Variants of an antibody Fv against YtxJ

The target is the bacillithiol system redox-active protein YtxJ from Balneolaceae: MLNALKQFFGSALEDHSPQYKHWNAVDGEEAIKEILMKSNSLPQVIYKHSTRCATSYLALKDLQNLSEEDLEKADFYLVDVIQQRGLSRTIADELGVRHESPQLIVVEEGSVIWHGSHYQVKAQALSDLLQF

The starting Fv, numbered sequentially along its heavy (H:) and light (L:) chains, with target residues left unprefixed, is: VH: EVQLVQSGAEVKKPGSSVKVSCKASGGTFRFHPISWVRQAPGQGLEWMGGILPLVDTTNYAQKFQGRVTITADESTSTAYMELSSLRSEDTAVYYCARAERVGGRRFHSWGQGTLVTVSS VL: NFMLTQPHSVSESPGKTVTISCTRSSGDIEIYRVYWYQQRPGSAPTTVIYRADKRLSGVPDRFSGSIDSSSNSASLTISGLKTEDEADYYCQSGTETPFTAVFGGGTKLTVL

All structures and outcomes here come from predictions of the interface, and none has been checked by experiment.

Step 1. If H:p.Gly103Tyr is tested, it should come out behind the parent sequence, here the starting Fv. H:Gly103 sits in CDR-H3 and hydrogen bonds through its backbone to target Glu108. With tyrosine there, the Fv cannot be placed reliably on the target, so we have no new contacts to read. The loop may lack room for a ring.

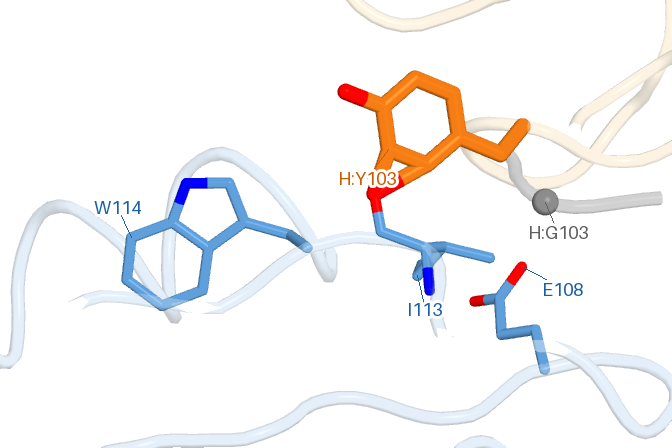
H:p.Gly103Tyr beside target Glu108, Ile113 and Trp114, with the old residue gray, the new one orange and the target's residues blue. In every panel, a dashed line is a polar contact in that particular model; the description keeps to bonds found in a majority of the models.

Step 2. Introducing H:p.Phe31Leu into the binder decreases its predicted affinity for the target. The CDR-H1 phenylalanine rests against target Gln131 and Phe132 at the C-terminus, whereas the leucine variant has no dependable binding mode. Leucine is still hydrophobic, which suggests that the size or flat aromatic face of the ring matters here.

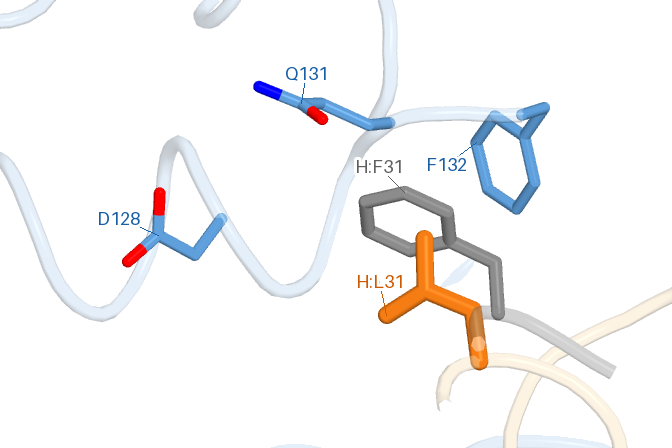
H:p.Phe31Leu with target Asp128, Gln131 and Phe132.

Step 3. If the binder undergoes H:p.Gly103Asp, its complex is expected to form less readily. The docking is again uncertain, so we cannot tell whether the backbone bond to target Glu108 survives. A carboxylate near target Glu108 and Glu109 would plausibly be repelled, but neutral tyrosine also fares poorly, so charge is unlikely to be the whole explanation.

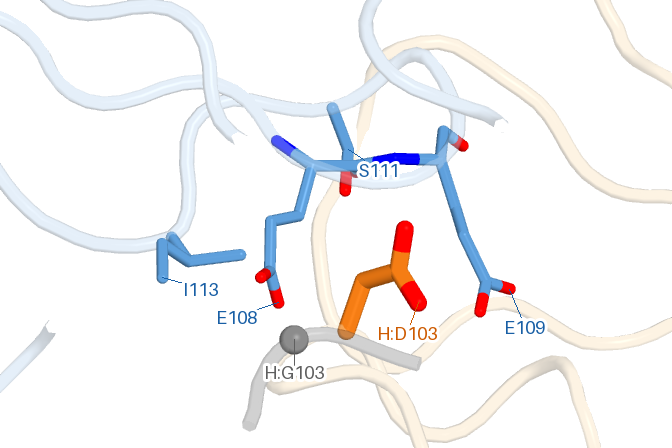
H:p.Gly103Asp, laid onto the parent's pose, with target Glu108, Glu109, Ser111 and Ile113.

Step 4. When H:p.Gly103His is modeled, the complex is destabilized. Once more, a defined backbone contact with target Glu108 gives way to an unreliable placement. Tyrosine, aspartate and histidine differ in chemistry yet all trail glycine, so this position probably needs glycine's small size or backbone freedom. The starting Fv remains the parent sequence.

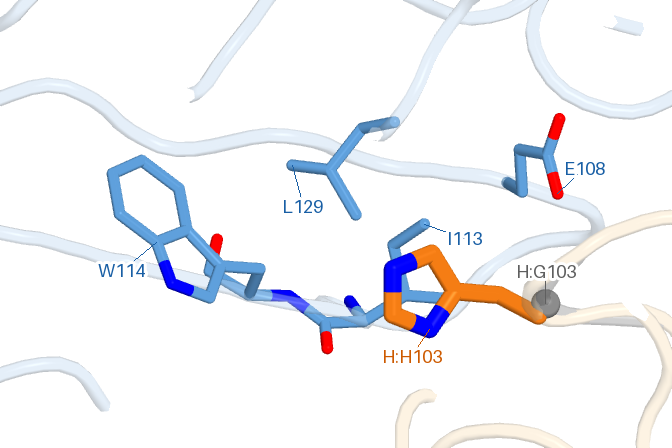
H:p.Gly103His, laid onto the parent's pose, with target Glu108, Ile113, Trp114 and Leu129.

Step 5. With H:p.Val102Arg, predicted binding comes out stronger than for the parent sequence. The CDR-H3 valine only leans on target Ile113. Arginine keeps that contact, lies along Glu108 and Leu129, forms a salt bridge and a backbone hydrogen bond with Glu108, and bonds to the main chain of Leu129. A long stem with a cationic tip seems well matched to an acid set among hydrophobic residues. Nearby, H:Gly103 switches its backbone bond from Glu108 to Glu109, and H:Arg105 loses the bond from its own backbone to Glu109. H:Val55 also comes to rest on target Trp114. The substitution is carried forward.

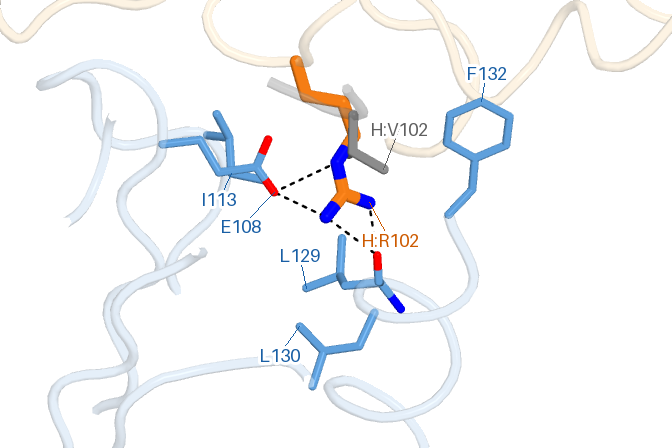
H:p.Val102Arg with target Glu108, Ile113, Leu129 and Phe132.

Step 6. Put to the test, L:p.Tyr32Lys should fall behind the parent sequence. The CDR-L1 tyrosine covers target Gly110, while lysine instead hydrogen bonds to the Gly110 backbone and to Ser111. Some heavy-chain packing is gained, but H:Arg102 loses its packing against Glu108 and Ile113. A glycine leaves flat backbone exposed for a ring to lie on, and polar bonds from a flexible lysine probably do not repay that loss.

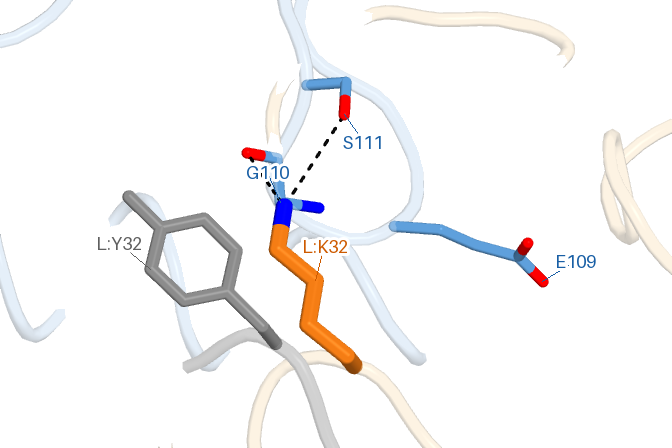
L:p.Tyr32Lys with target Glu109, Gly110 and Ser111.

Step 7. Introducing L:p.Ile31Val lowers the computed affinity. This CDR-L1 isoleucine sits against Lys33 and Leu36 on a target helix and makes a backbone hydrogen bond to Asn40. Valine retains Leu36 and the hydrogen bond but no longer reaches Lys33, and L:Glu96 also comes away from target Leu95. The extra carbon of isoleucine appears to fill useful space along the helix.

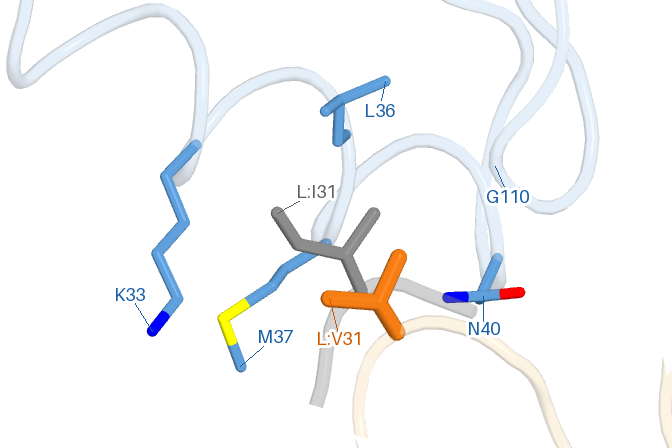
L:p.Ile31Val with target Lys33, Leu36, Met37 and Asn40.

Step 8. If the binder takes on H:p.Arg106Ile, the complex is predicted to form less readily. Arginine and isoleucine alike only graze target Glu109, so the direct contacts explain little. H:Gly103 does lose its backbone bond to Glu109, and the arginine may help by shaping CDR-H3 or by supplying positive charge near the acidic patch.

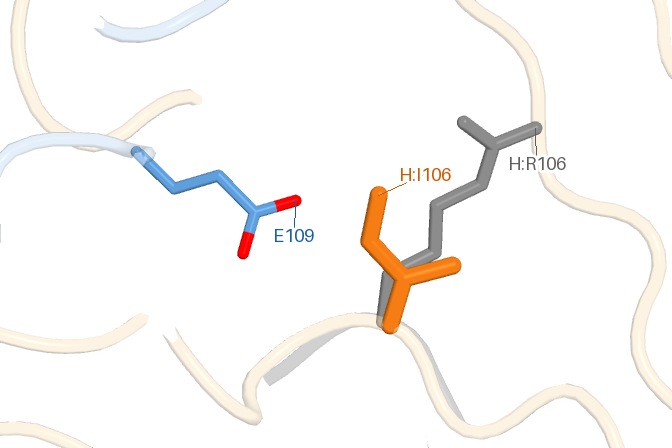
H:p.Arg106Ile with target Glu109.

Step 9. When H:p.Val55His is modeled, the complex is severely destabilized. In the parent sequence this CDR-H2 valine nestles against target Trp114, whereas the histidine variant yields no trustworthy arrangement of the partners. A larger, more polar ring may not fit a snug hydrophobic contact, though we cannot see that directly.

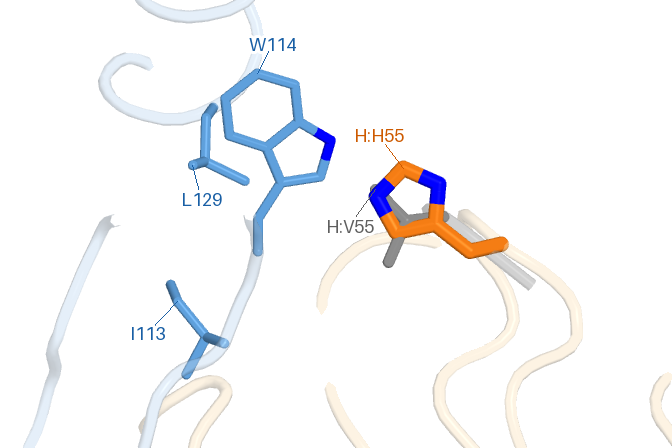
H:p.Val55His with target Ile113, Trp114 and Leu129.

Step 10. With L:p.Asp28Ser, computed binding is about equal to that of the parent sequence. The CDR-L1 aspartate forms a salt bridge with target Lys33, which serine hardly reaches, and the contact between H:Val55 and Trp114 also drops out. The ion pair apparently adds little, perhaps because water competes well for both charges. The aspartate stays.

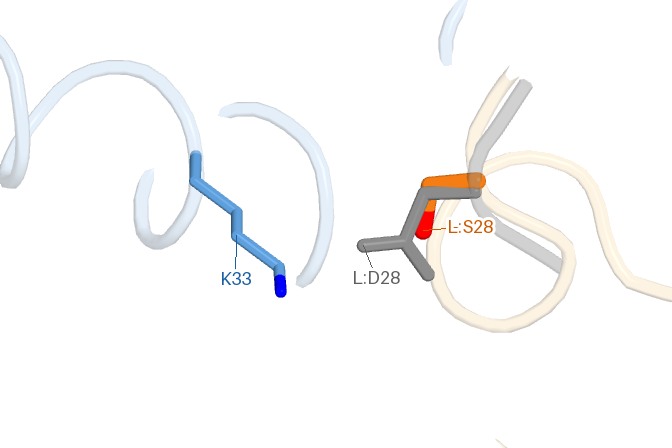
L:p.Asp28Ser with target Lys33.

Step 11. If L:p.Glu96Ile is tested, it should come out ahead of the parent sequence. The CDR-L3 glutamate lies against target Leu95 and pairs, backbone to backbone, with Val112 in a strand. Isoleucine preserves both interactions and adds packing against Val112, so the likely benefit is a nonpolar side chain replacing a charge beside two aliphatic residues. Across the interface, H:Arg101 gains a salt bridge to Glu108 and a bond to the Leu129 backbone, while H:Arg102 exchanges its packing against Ile113 and Leu129 for Pro43. This variant becomes the parent sequence.

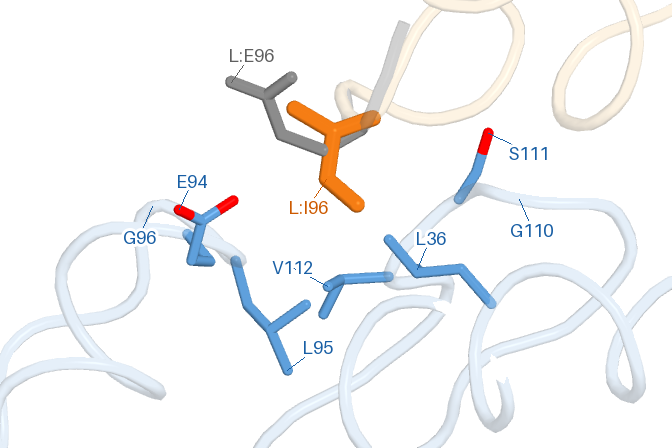
L:p.Glu96Ile with target Leu36, Leu95, Ser111 and Val112.

Step 12. Introducing L:p.Ile96Ser reduces the predicted affinity. Serine keeps the main-chain pairing with target Val112, still touches Leu95 and even hydrogen bonds to its backbone, but the packing against Val112 disappears. H:Arg101 also gives up its new bonds to Glu108 and Leu129. Since glutamate and serine both trail isoleucine, hydrophobic bulk seems to count here, beyond simply removing the charge.

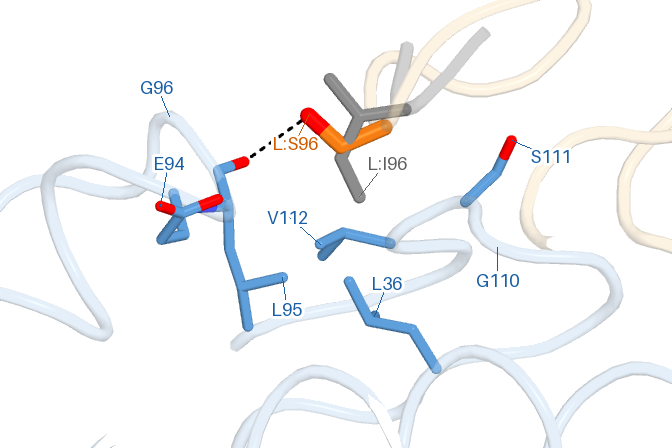
L:p.Ile96Ser with target Leu36, Leu95, Ser111 and Val112.

Step 13. If the binder undergoes H:p.Leu54Ile, the complex is expected to form about as readily. The CDR-H2 leucine contacts Leu129 on the target's C-terminal helix, and isoleucine holds that contact while also meeting Asp128. Either isomer seems to supply enough hydrophobic surface, and leucine is retained.

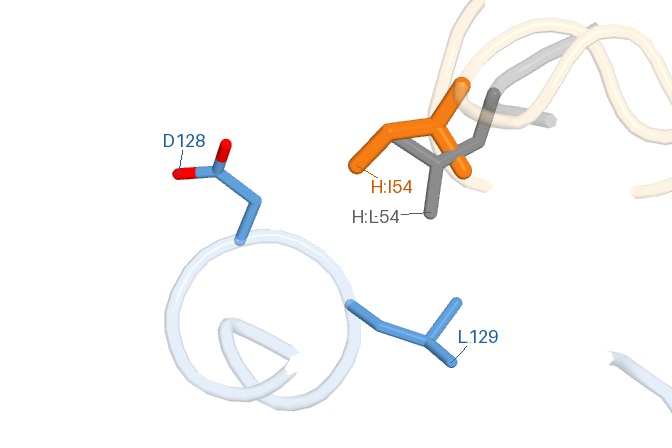
H:p.Leu54Ile with target Asp128 and Leu129.

Step 14. When L:p.Thr97Gln is modeled, the complex is stabilized. The CDR-L3 threonine merely brushes target Ser111, and glutamine makes similarly faint contact with Leu95, Gly96 and Ser111. Elsewhere, H:His32 settles onto target Phe132 while L:Pro98 lifts off Val112 and Ile113. The local contacts do not account for the gain, which may reflect a small reseating of the Fv. The substitution is kept.

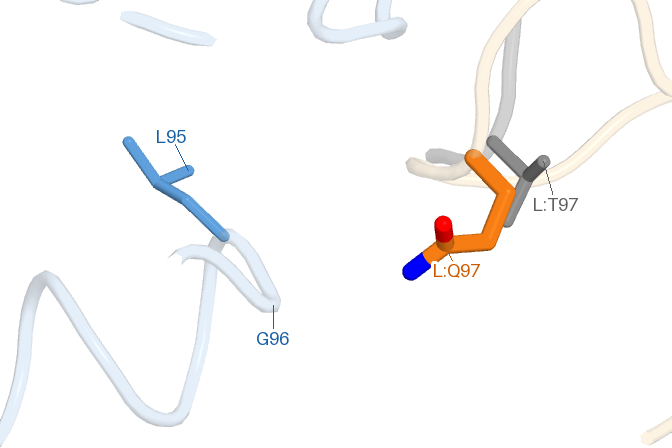
L:p.Thr97Gln with target Leu95 and Gly96.

Step 15. With H:p.Gly104His, predicted binding comes out roughly level with the parent sequence. Histidine keeps this CDR-H3 glycine's backbone bond to target Glu109, hydrogen bonds to Ser111 and the Glu108 backbone, and lies against Ser111 and Ile113. L:Tyr35 also gains a bond to Glu109. However, H:Arg105 loses its bond to Ser111 and H:His32 leaves Phe132, so gains and losses may cancel. Glycine stays.

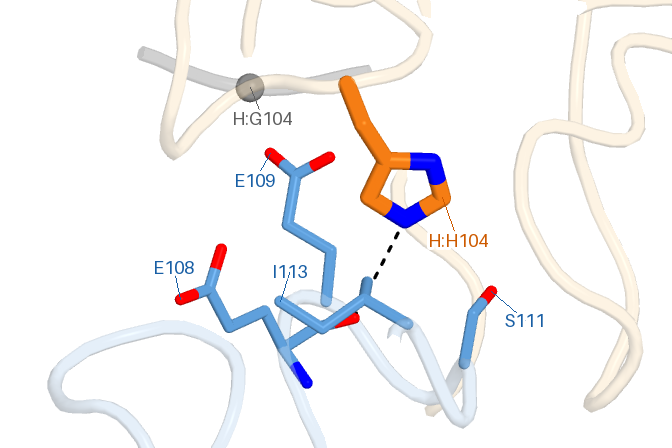
H:p.Gly104His, with the old binder laid onto the new pose, beside target Glu108, Glu109, Ser111 and Ile113.

The best design of the series carries H:p.Val102Arg + L:p.Glu96Ile + L:p.Thr97Gln. It ranks far above the starting Fv, and its interface is predicted with confidence.

Its sequence is: VH: EVQLVQSGAEVKKPGSSVKVSCKASGGTFRFHPISWVRQAPGQGLEWMGGILPLVDTTNYAQKFQGRVTITADESTSTAYMELSSLRSEDTAVYYCARAERRGGRRFHSWGQGTLVTVSS VL: NFMLTQPHSVSESPGKTVTISCTRSSGDIEIYRVYWYQQRPGSAPTTVIYRADKRLSGVPDRFSGSIDSSSNSASLTISGLKTEDEADYYCQSGTIQPFTAVFGGGTKLTVL

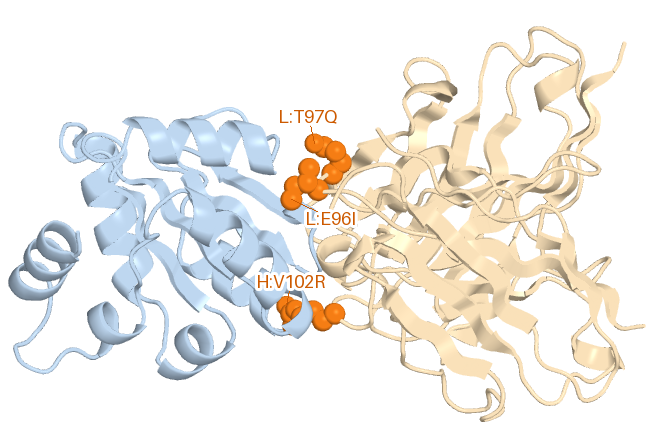
The whole final complex, with the target pale blue, the binder pale orange and the side chains of H:Arg102, L:Ile96 and L:Gln97 as orange spheres.

Against YtxJ, the predictions favor a basic CDR-H3 facing target Glu108 and Glu109. H:Arg101 and H:Arg102 form salt bridges to Glu108, while the backbone from H:Arg102 to H:Gly104 holds Glu109. H:Gly103 and H:Arg106 are best left alone, whereas H:Gly104 accepts histidine without benefit. In CDR-L3, the preference is for isoleucine at L:96, against target Leu95 and Val112, and for glutamine over threonine at L:97, for reasons that remain unclear.

Around this center, the predictions favor well-fitted nonpolar side chains: aromatic rings at H:31 and L:32 for target Phe132 and Gly110, isoleucine at L:31 for the Leu36 helix, valine at H:55 for Trp114, and leucine or isoleucine at H:54 for Leu129. They argue against shrinking the rings or the light-chain isoleucines, against trading packing for extra hydrogen bonds, and most strongly against histidine at H:55.